A proline in a surface loop, bordered by hydrophobic side chains from neighboring strands, marks this binding site on the large ribosomal subunit protein uL24 of Legionella pneumophila. The binder is a helical miniprotein of 88 residues.

Target sequence: MKRIKSGDEVIVIAGKSKGHIGKVLRVIDDAVVVEGGNLIKKHIKPNPQKPENKGGIITREAPLHVSNVAHYNPVTKKADKVGFKYLESNGVSKKVRYYKSNNEIIDRI

Starting binder: DDMERLFRFLRRVERALAEAERRGTRESYFRALRAFGALLREVRRVFGDDEFTRAWFDAEGFGRRSLSVRLFRYIVDQLRIILEIIRQ

Structure prediction before any mutation:
Amino acid sequence: MKRIKSGDEVIVIAGKSKGHIGKVLRVIDDAVVVEGGNLIKKHIKPNPQKPENKGGIITREAPLHVSNVAHYNPVTKKADKVGFKYLESNGVSKKVRYYKSNNEIIDRI
Amino acid sequence: DDMERLFRFLRRVERALAEAERRGTRESYFRALRAFGALLREVRRVFGDDEFTRAWFDAEGFGRRSLSVRLFRYIVDQLRIILEIIRQ
């Protein structure tokens, strides 16, 4: 089971986006893409020879290394670590992630 | 023109990366990295050494780590999208 999955709420703990809180959009091996995190902007000038091209701004989230993000605990409002444990429901044992600071379950059962 | 030349470099990267994905050898991966280096140099020539250019190609947070093939593919795909938008 991976510690960080798409949809997780994370906080950037190092780099130019340090302090940003957002949802993980994608996990690519040791990299994560965080919504609104590590934004790159490029201003595009209008091209007078293409009237439909009015210019604009390209904005993209660049990947971040997993070591530069941590889980964000919405109750404590702080970066947190996650642990793994098993929950039993109807005789079925399911491995879930939990916030270590307050033992709240992250995964939906 | 500059955009046509950029797309020639991009296609070279995409072909080399596809070969690296198929073969899985160090040699094919290094060929893809060399093609990518040439593309980066051409991007800097056309757009300058601005924060946009550096941000896509800096290893922020990655240190001196090699890119995985999957991450390399993602970066190349993102660059194609951006260059296609700029070309329009």
């Amino acid at each position: 089971m991976k510690r960080i999955k798409s949809g997780d709420e994370v906080i950037v703990i190092a780099g130019k986006s340090k302090g940003h809180i957002g949802k993980v959009l994608r996990v690519i091996d040791d990299a994560v893409v965080v919504e609104g995190g590590n934004l790159i902007k490029k201003h595009i000038k209008p091209n007078p020879q293409k009237p439909e091209n009015k210019g604009g701004i390209i904005t993209r989230e660049a990947p971040l290394h997993v070591s530069n993000v941590a889980h964000y605990n919405p109750v404590t409002k702080k970066a947190d670590k996650v642990g793994f444990k098993y929950l039993e429901s109807n005789g079925v044992s399911k491995k879930v992630r939990y916030y270590k600071s307050n033992n709240e379950i992250i995964d939906r059962i | 023109d500059d955009m046509e030349r950029l797309f020639r470099f991009l296609r070279r990267v995409e072909r080399a990366l596809a070969e690296a994905e198929r073969r899985g050898t160090r040699e094919s991966y290094f060929r893809a990295l060399r093609a990518f280096g040439a593309l980066l140099r051409e991007v800097r020539r056309v757009f300058g050494d601005d924060e946009f250019t550096r941000a896509w190609f800096d290893a922020e947070g990655f240190g001196r780590r090699s890119l995985s093939v999957r991450l390399f593919r993602y970066i190349v795909d993102q660059l194609r999208i951006i260059l296609e938008i700029i070309r329009q």

The proline is target P63. From binder helix 4, L71 and Y74 cover it along with target I28, while I82, I85 and I86 meet target I58. From helix 3, F52, A55 and W56 lie against target I40. Binder R70 and D50 form salt bridges with target D29 and K42, respectively.

All structures and effects here are computed predictions, evaluated at the interface, rather than measurements. Each design is compared with the baseline, the best binder so far.

## Design 1

R70H + I82Y is predicted to weaken binding. Binder H70 hydrogen-bonds to target D29 but lacks arginine's salt bridge, while Y82 keeps isoleucine's contacts with target I58 and R60. The lost charge pair is a plausible cause, although the bulkier tyrosine may contribute. Neither substitution is kept.

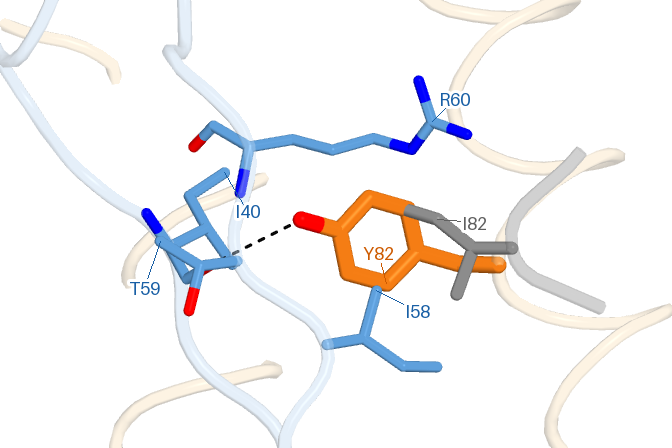
Binder I82Y near target I40, I58 and R60, with the old side chain gray, the new one orange and target residues blue. Throughout, dashed lines are the polar contacts of just the one model drawn; the description keeps to bonds found in a majority of the models.

## Design 2

Checked in silico, F62L + Y74R looks like a large downgrade. In the baseline, binder F62 rests on target A31, L64 and H65, and Y74 spans target R26, I28, V33 and P63. The variant cannot be placed reliably, so its contacts are unknown. Arginine may be ill suited to a largely hydrophobic patch that already carries a positive charge.

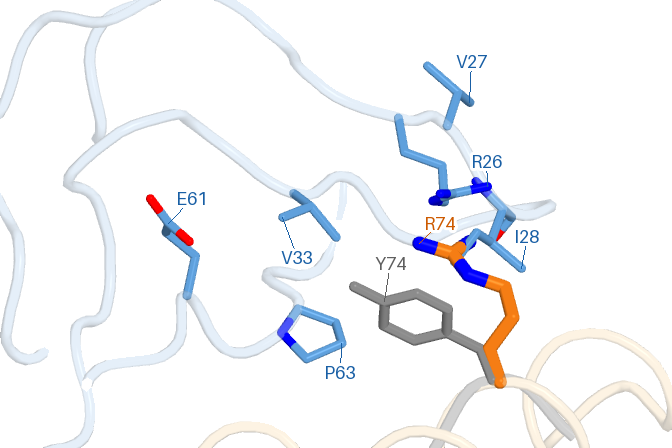
Y74R, laid onto the baseline's pose, with target R26, I28, V33 and P63.

## Design 3

The R65L + S68D variant is predicted to bind far less tightly than the baseline. Binder R65 has no stable target contact, but the loop residue S68 hydrogen-bonds to target D29. An aspartate there could repel D29, though no dependable model of the complex emerges to support the inference.

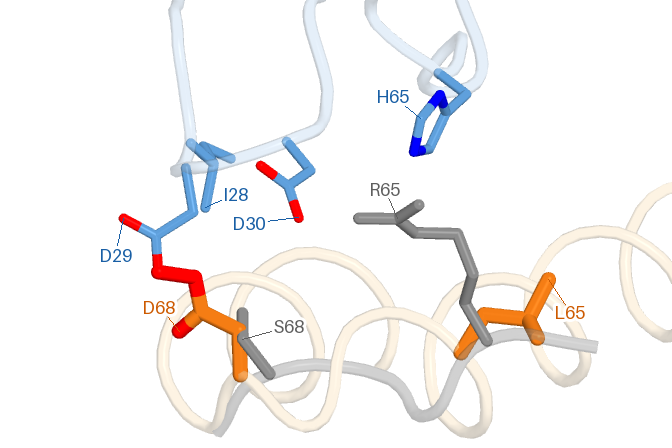
R65L + S68D with target I28, D29, D30 and H65.

## Design 4

Compared with the baseline, G61A + F62M produces much looser predicted binding. In helix 3, G61 makes no consistent contact, whereas F62 lies against target A31, L64 and H65. The variant's position on the target is uncertain, so contacts cannot show which substitution does the damage.

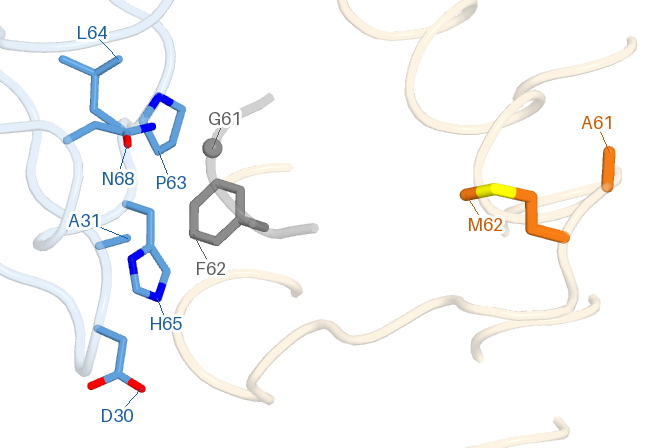
G61A + F62M, overlaid on the baseline's pose, with target A31, P63, L64 and H65.

## Design 5

For A55G + I82V, the computed consequence for complex formation is a gain. Binder A55 packs against target I40, while G55 only grazes I40 and A62. Binder V82 keeps target I58 but gives up R60, and the backbone hydrogen bond from binder R87 to target K50 disappears. These reduced contacts do not explain the gain, and neither substitution can take sole credit. Both enter the baseline.

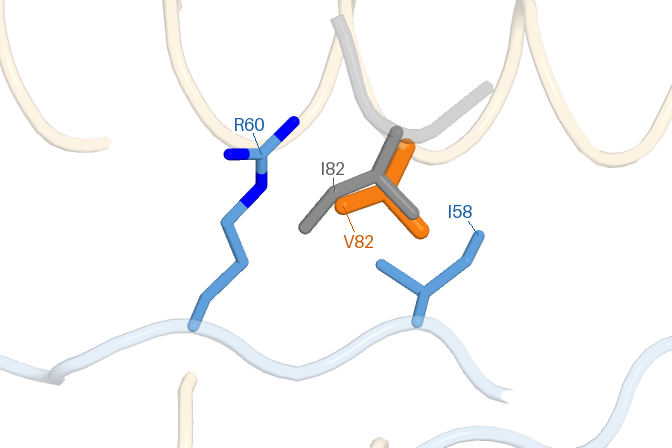
I82V beside target I58 and R60.

## Design 6

A59N + I85R is expected to leave binding about as it is. Binder N59 brushes target P63, where alanine has no steady contact. R85 rests on target I58 as isoleucine does, probably through the hydrocarbon part of its side chain. The baseline stands.

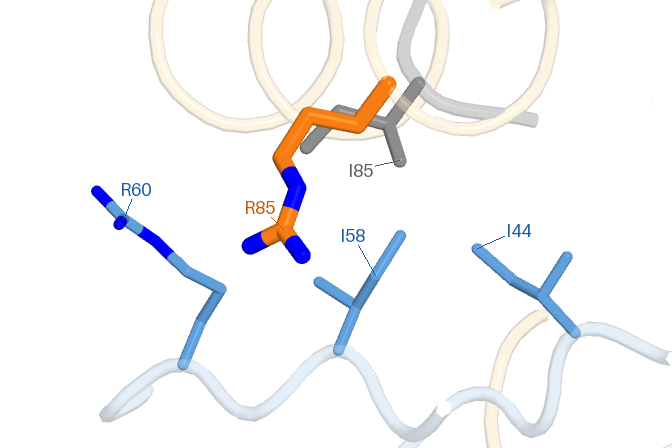
I85R with target I44, I58 and R60.

## Design 7

In silico, F9Y + I85R looks like a wash. Position 9, in helix 1, engages the target with neither side chain, and R85 again meets target I58. Binder E51 gains packing against target I40, and R87 regains its backbone hydrogen bond to target K50, but these additions bring no evident benefit. Neither substitution is kept.

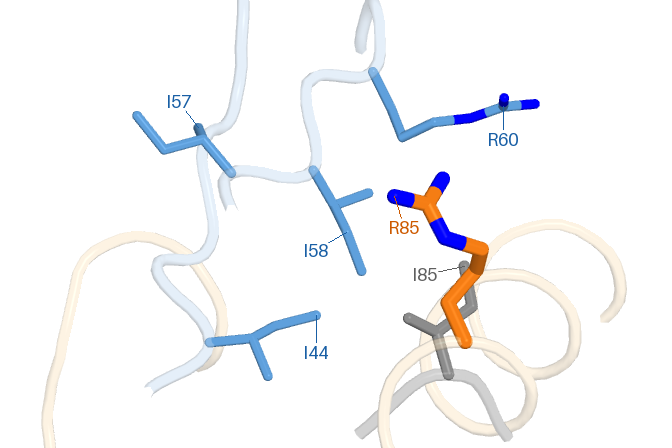
I85R with target I44, I57, I58 and R60.

## Design 8

The S28T + Q78E + I85R variant is modelled to bind about as tightly as the baseline. Binder E78 turns a glancing contact with target R60 into a salt bridge, but R85, still on target I58, puts a positive charge near that same arginine. The effects may cancel. Position 28, in helix 2, makes no lasting contact, and the baseline is unchanged.

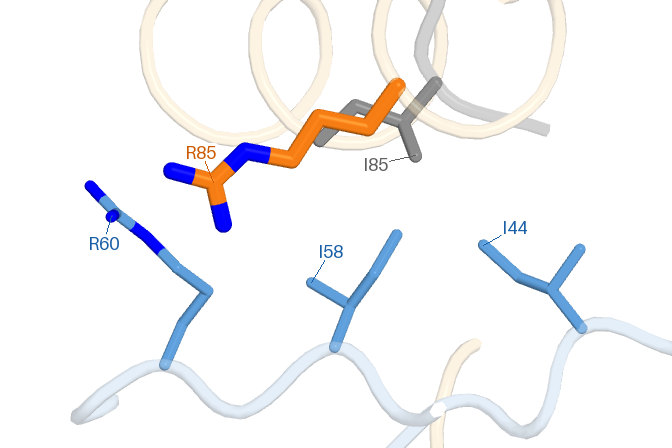
I85R alongside target I44, I58 and R60.

## Design 9

Relative to the baseline, E51F + G55Q + W56D produces looser predicted binding. In helix 3, F51 replaces light contacts with packing on target K42 and I44 and a backbone hydrogen bond to K42, while Q55 has no steady partner. D56 keeps target I40 and pairs with K42, but loses tryptophan's contacts with target R60 and A62. Binder F47 and D50 both release target K42. The new interactions, including some at target P63 and D30, apparently fail to repay these losses.

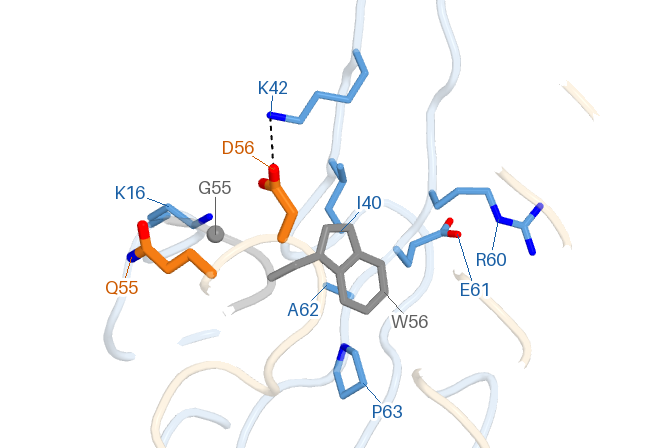
G55Q + W56D with target I40, K42, R60 and A62.

## Design 10

By computation, F62V + S68N + R70F looks like a major downgrade. Binder F62 sits on target P63 and L64, but the shorter V62 only skims A31 and P63. N68 loses the hydrogen bond to target D29, and F70 loses the salt bridge. Stripping that carboxylate of both polar partners is probably costly, though the poorer packing may matter too.

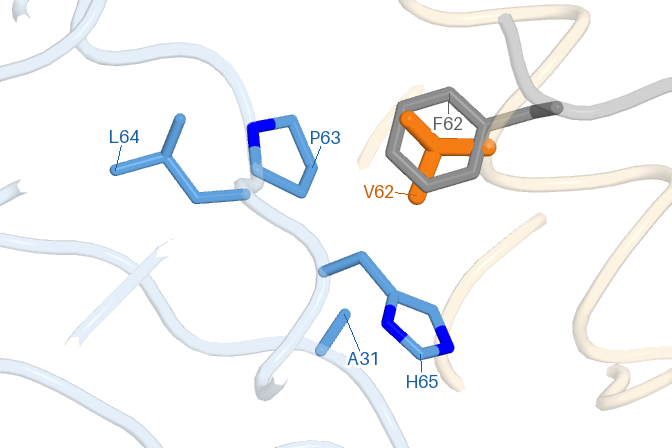
F62V with target A31, P63, L64 and H65.

## Design 11

D50E + E51D makes essentially no difference to predicted complex formation. Binder E50 loses the loop's salt bridge to target K42, and D51, like glutamate, touches the target only lightly. The backbone hydrogen bond from binder Q88 to target N53 also goes. Both polar links therefore seem dispensable, but the baseline stays as it is.

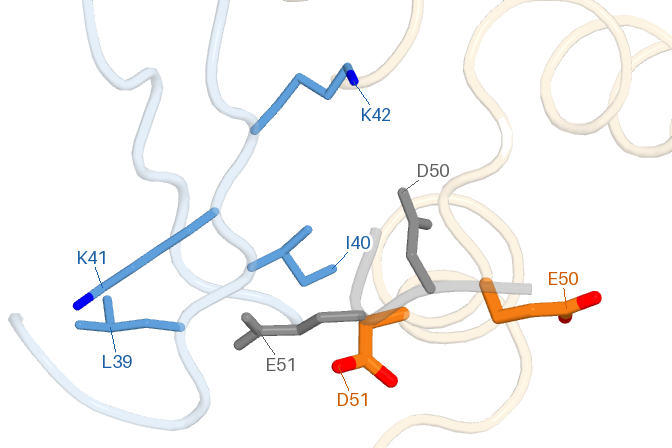
D50E + E51D beside target L39, I40, K41 and K42.

## Design 12

L71W + I81W is predicted to weaken binding greatly. Binder W71 retains leucine's partners, target I28, A31 and P63, and adds a hydrogen bond to D29. W81 packs against target I58 and R60, where isoleucine only grazes R60. However, binder S68, Y74 and V82 lose packing with target D29, V33 and I58, respectively. The large rings may make their contacts by displacing their neighbors.

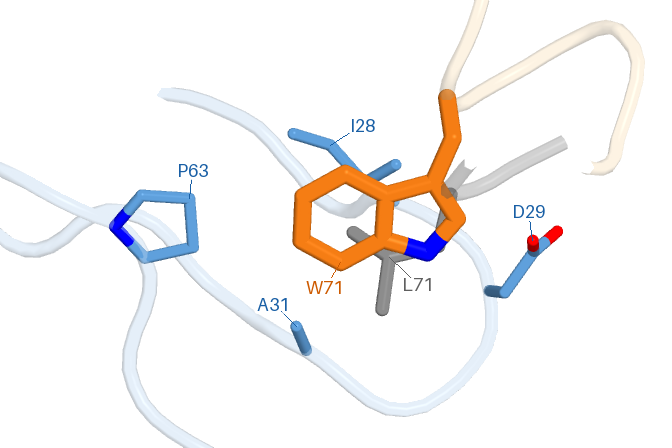
L71W with target I28, D29, A31 and P63.

## Design 13

Checked in silico, R54D + G55Y + V82M looks like an even trade. Binder Y55 packs against target I40, which glycine hardly reaches, and M82 adds target I40 and R60 to valine's contact with I58. Position 54 has no stable contact either way. There seems to be room at positions 55 and 82 but little reward for filling it, and the baseline stands.

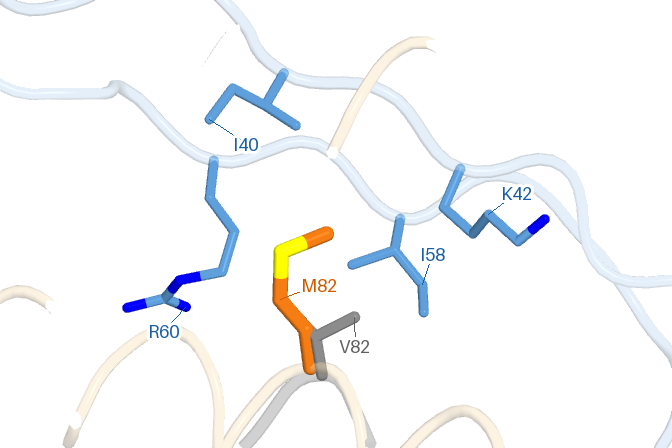
V82M with target I40, K42, I58 and R60.

## Design 14

The R70D + L71Y variant is expected to bind far less tightly than the baseline. Binder D70 replaces the salt bridge to target D29 with two neighboring negative charges, a likely source of repulsion. Y71 still covers target I28, A31 and P63, but binder S68 loses its packing on D29, as in the design with W71. Crowding may therefore add to the penalty.

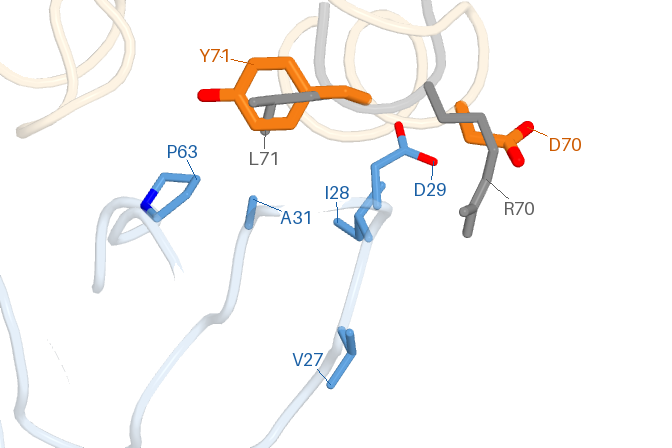
R70D + L71Y with target I28, D29, A31 and P63.

## Design 15

Against the baseline, G55A + Y74W produces looser computed binding. Binder W74 contacts the same target residues as tyrosine (R26, I28, V33 and P63), and A55, like glycine, only brushes target I40. The contacts offer no clear explanation for the loss.

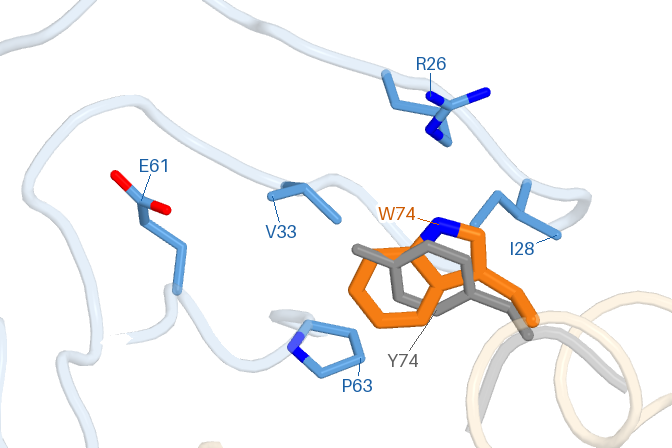
Y74W with target R26, I28, V33 and P63.

## Design 16

For F62L + G63A + R87A, the predicted consequence is a large gain in binding. Binder L62 keeps target P63 and L64 and adds H65, while binder I75 now reaches P63 too. Positions 63 and 87 of the binder have no steady contact before or after. Meanwhile, binder D50 and Q88 lose their polar links to target K42 and N53, and R70 stops packing on target D29 but keeps its salt bridge.

Leucine may fit this loop better, and alanine in place of glycine may stabilize helix 3, but the contributions cannot be separated. The result also points to Y74R as the likelier problem in design 2, which shares F62L. All three substitutions join the baseline.

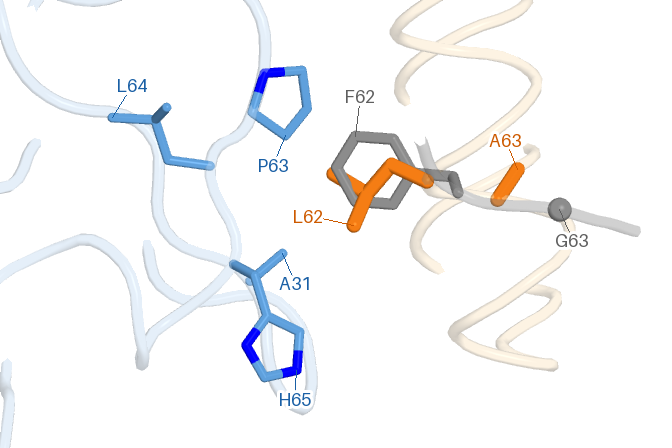
F62L + G63A with target A31, P63, L64 and H65.

## Design 17

G55A + V69P + I85L is predicted to leave binding roughly unchanged. Binder A55 firms up the light contact with target I40, L85 takes isoleucine's place on target I58, and position 69 remains without a stable partner. Binder L62 loses target L64, perhaps offsetting any benefit. None of the three is kept.

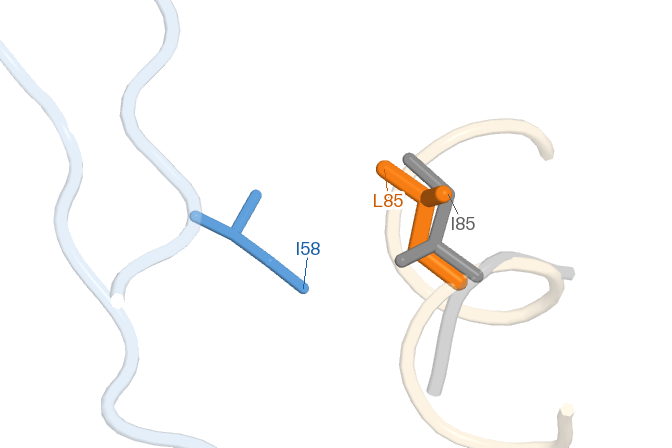
I85L beside target I58.

## Design 18

In silico, G55A + S68Q + R70V looks like a severe downgrade. Binder Q68 still touches target D29 but loses the hydrogen bond, and V70 keeps target I28 but loses the salt bridge to D29. Binder A55 packs on target I40 and L62 loses target L64, yet both also occur in design 17 without net harm. That implicates the two substitutions facing D29.

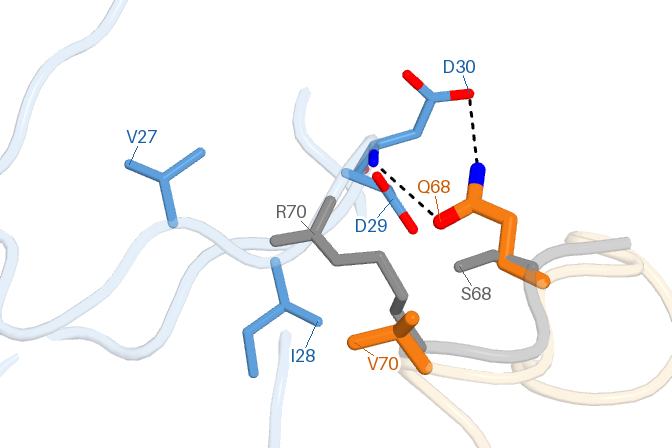
S68Q + R70V with target V27, I28, D29 and D30.

## What the target favors

The best design is design 16, which carries A55G + F62L + G63A + I82V + R87A. It is predicted to bind far better than the starting binder, with a confidently modelled interface.

Final binder: DDMERLFRFLRRVERALAEAERRGTRESYFRALRAFGALLREVRRVFGDDEFTRGWFDAEGLARRSLSVRLFRYIVDQLRIVLEIIAQ

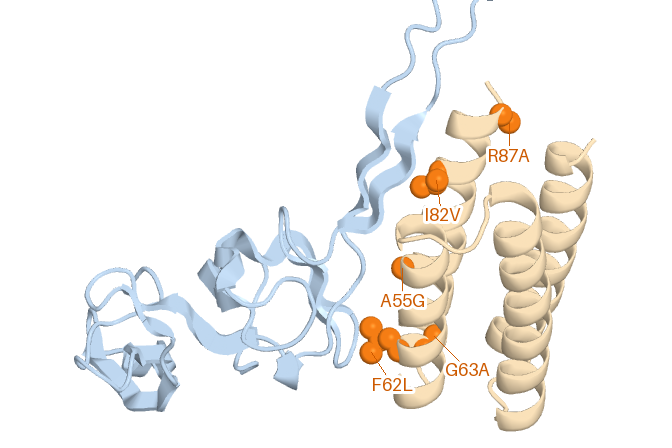
The whole final complex, with the target pale blue, the binder pale orange and side chains that differ from the start as orange spheres.

The predictions favor a closely fitted hydrophobic cover for target P63 and its surroundings: leucines at binder positions 62 and 71, tyrosine at 74 and isoleucine at 75. Beside it, they favor serine at 68 and arginine at 70, which give target D29 a hydrogen bond and a salt bridge. Every design that alters either fares worse, although none changes one in isolation.

Binder F47, F52 and W56 supply aromatic packing along target I40 to K42, while V82, I85 and I86 cover target I58. Positions 82 and 85 accept other side chains with aliphatic surface, and position 55 tolerates a range of sizes. The final model also links binder D58 to target K16 and Q78 to target R60, whereas the salt bridge to target K42 appears optional.

The predictions argue against acidic residues facing target D29, large aromatics at binder position 71, and arginine or tryptophan at 74, though each inference rests on combined substitutions. They also discourage adding contacts at the expense of established packing.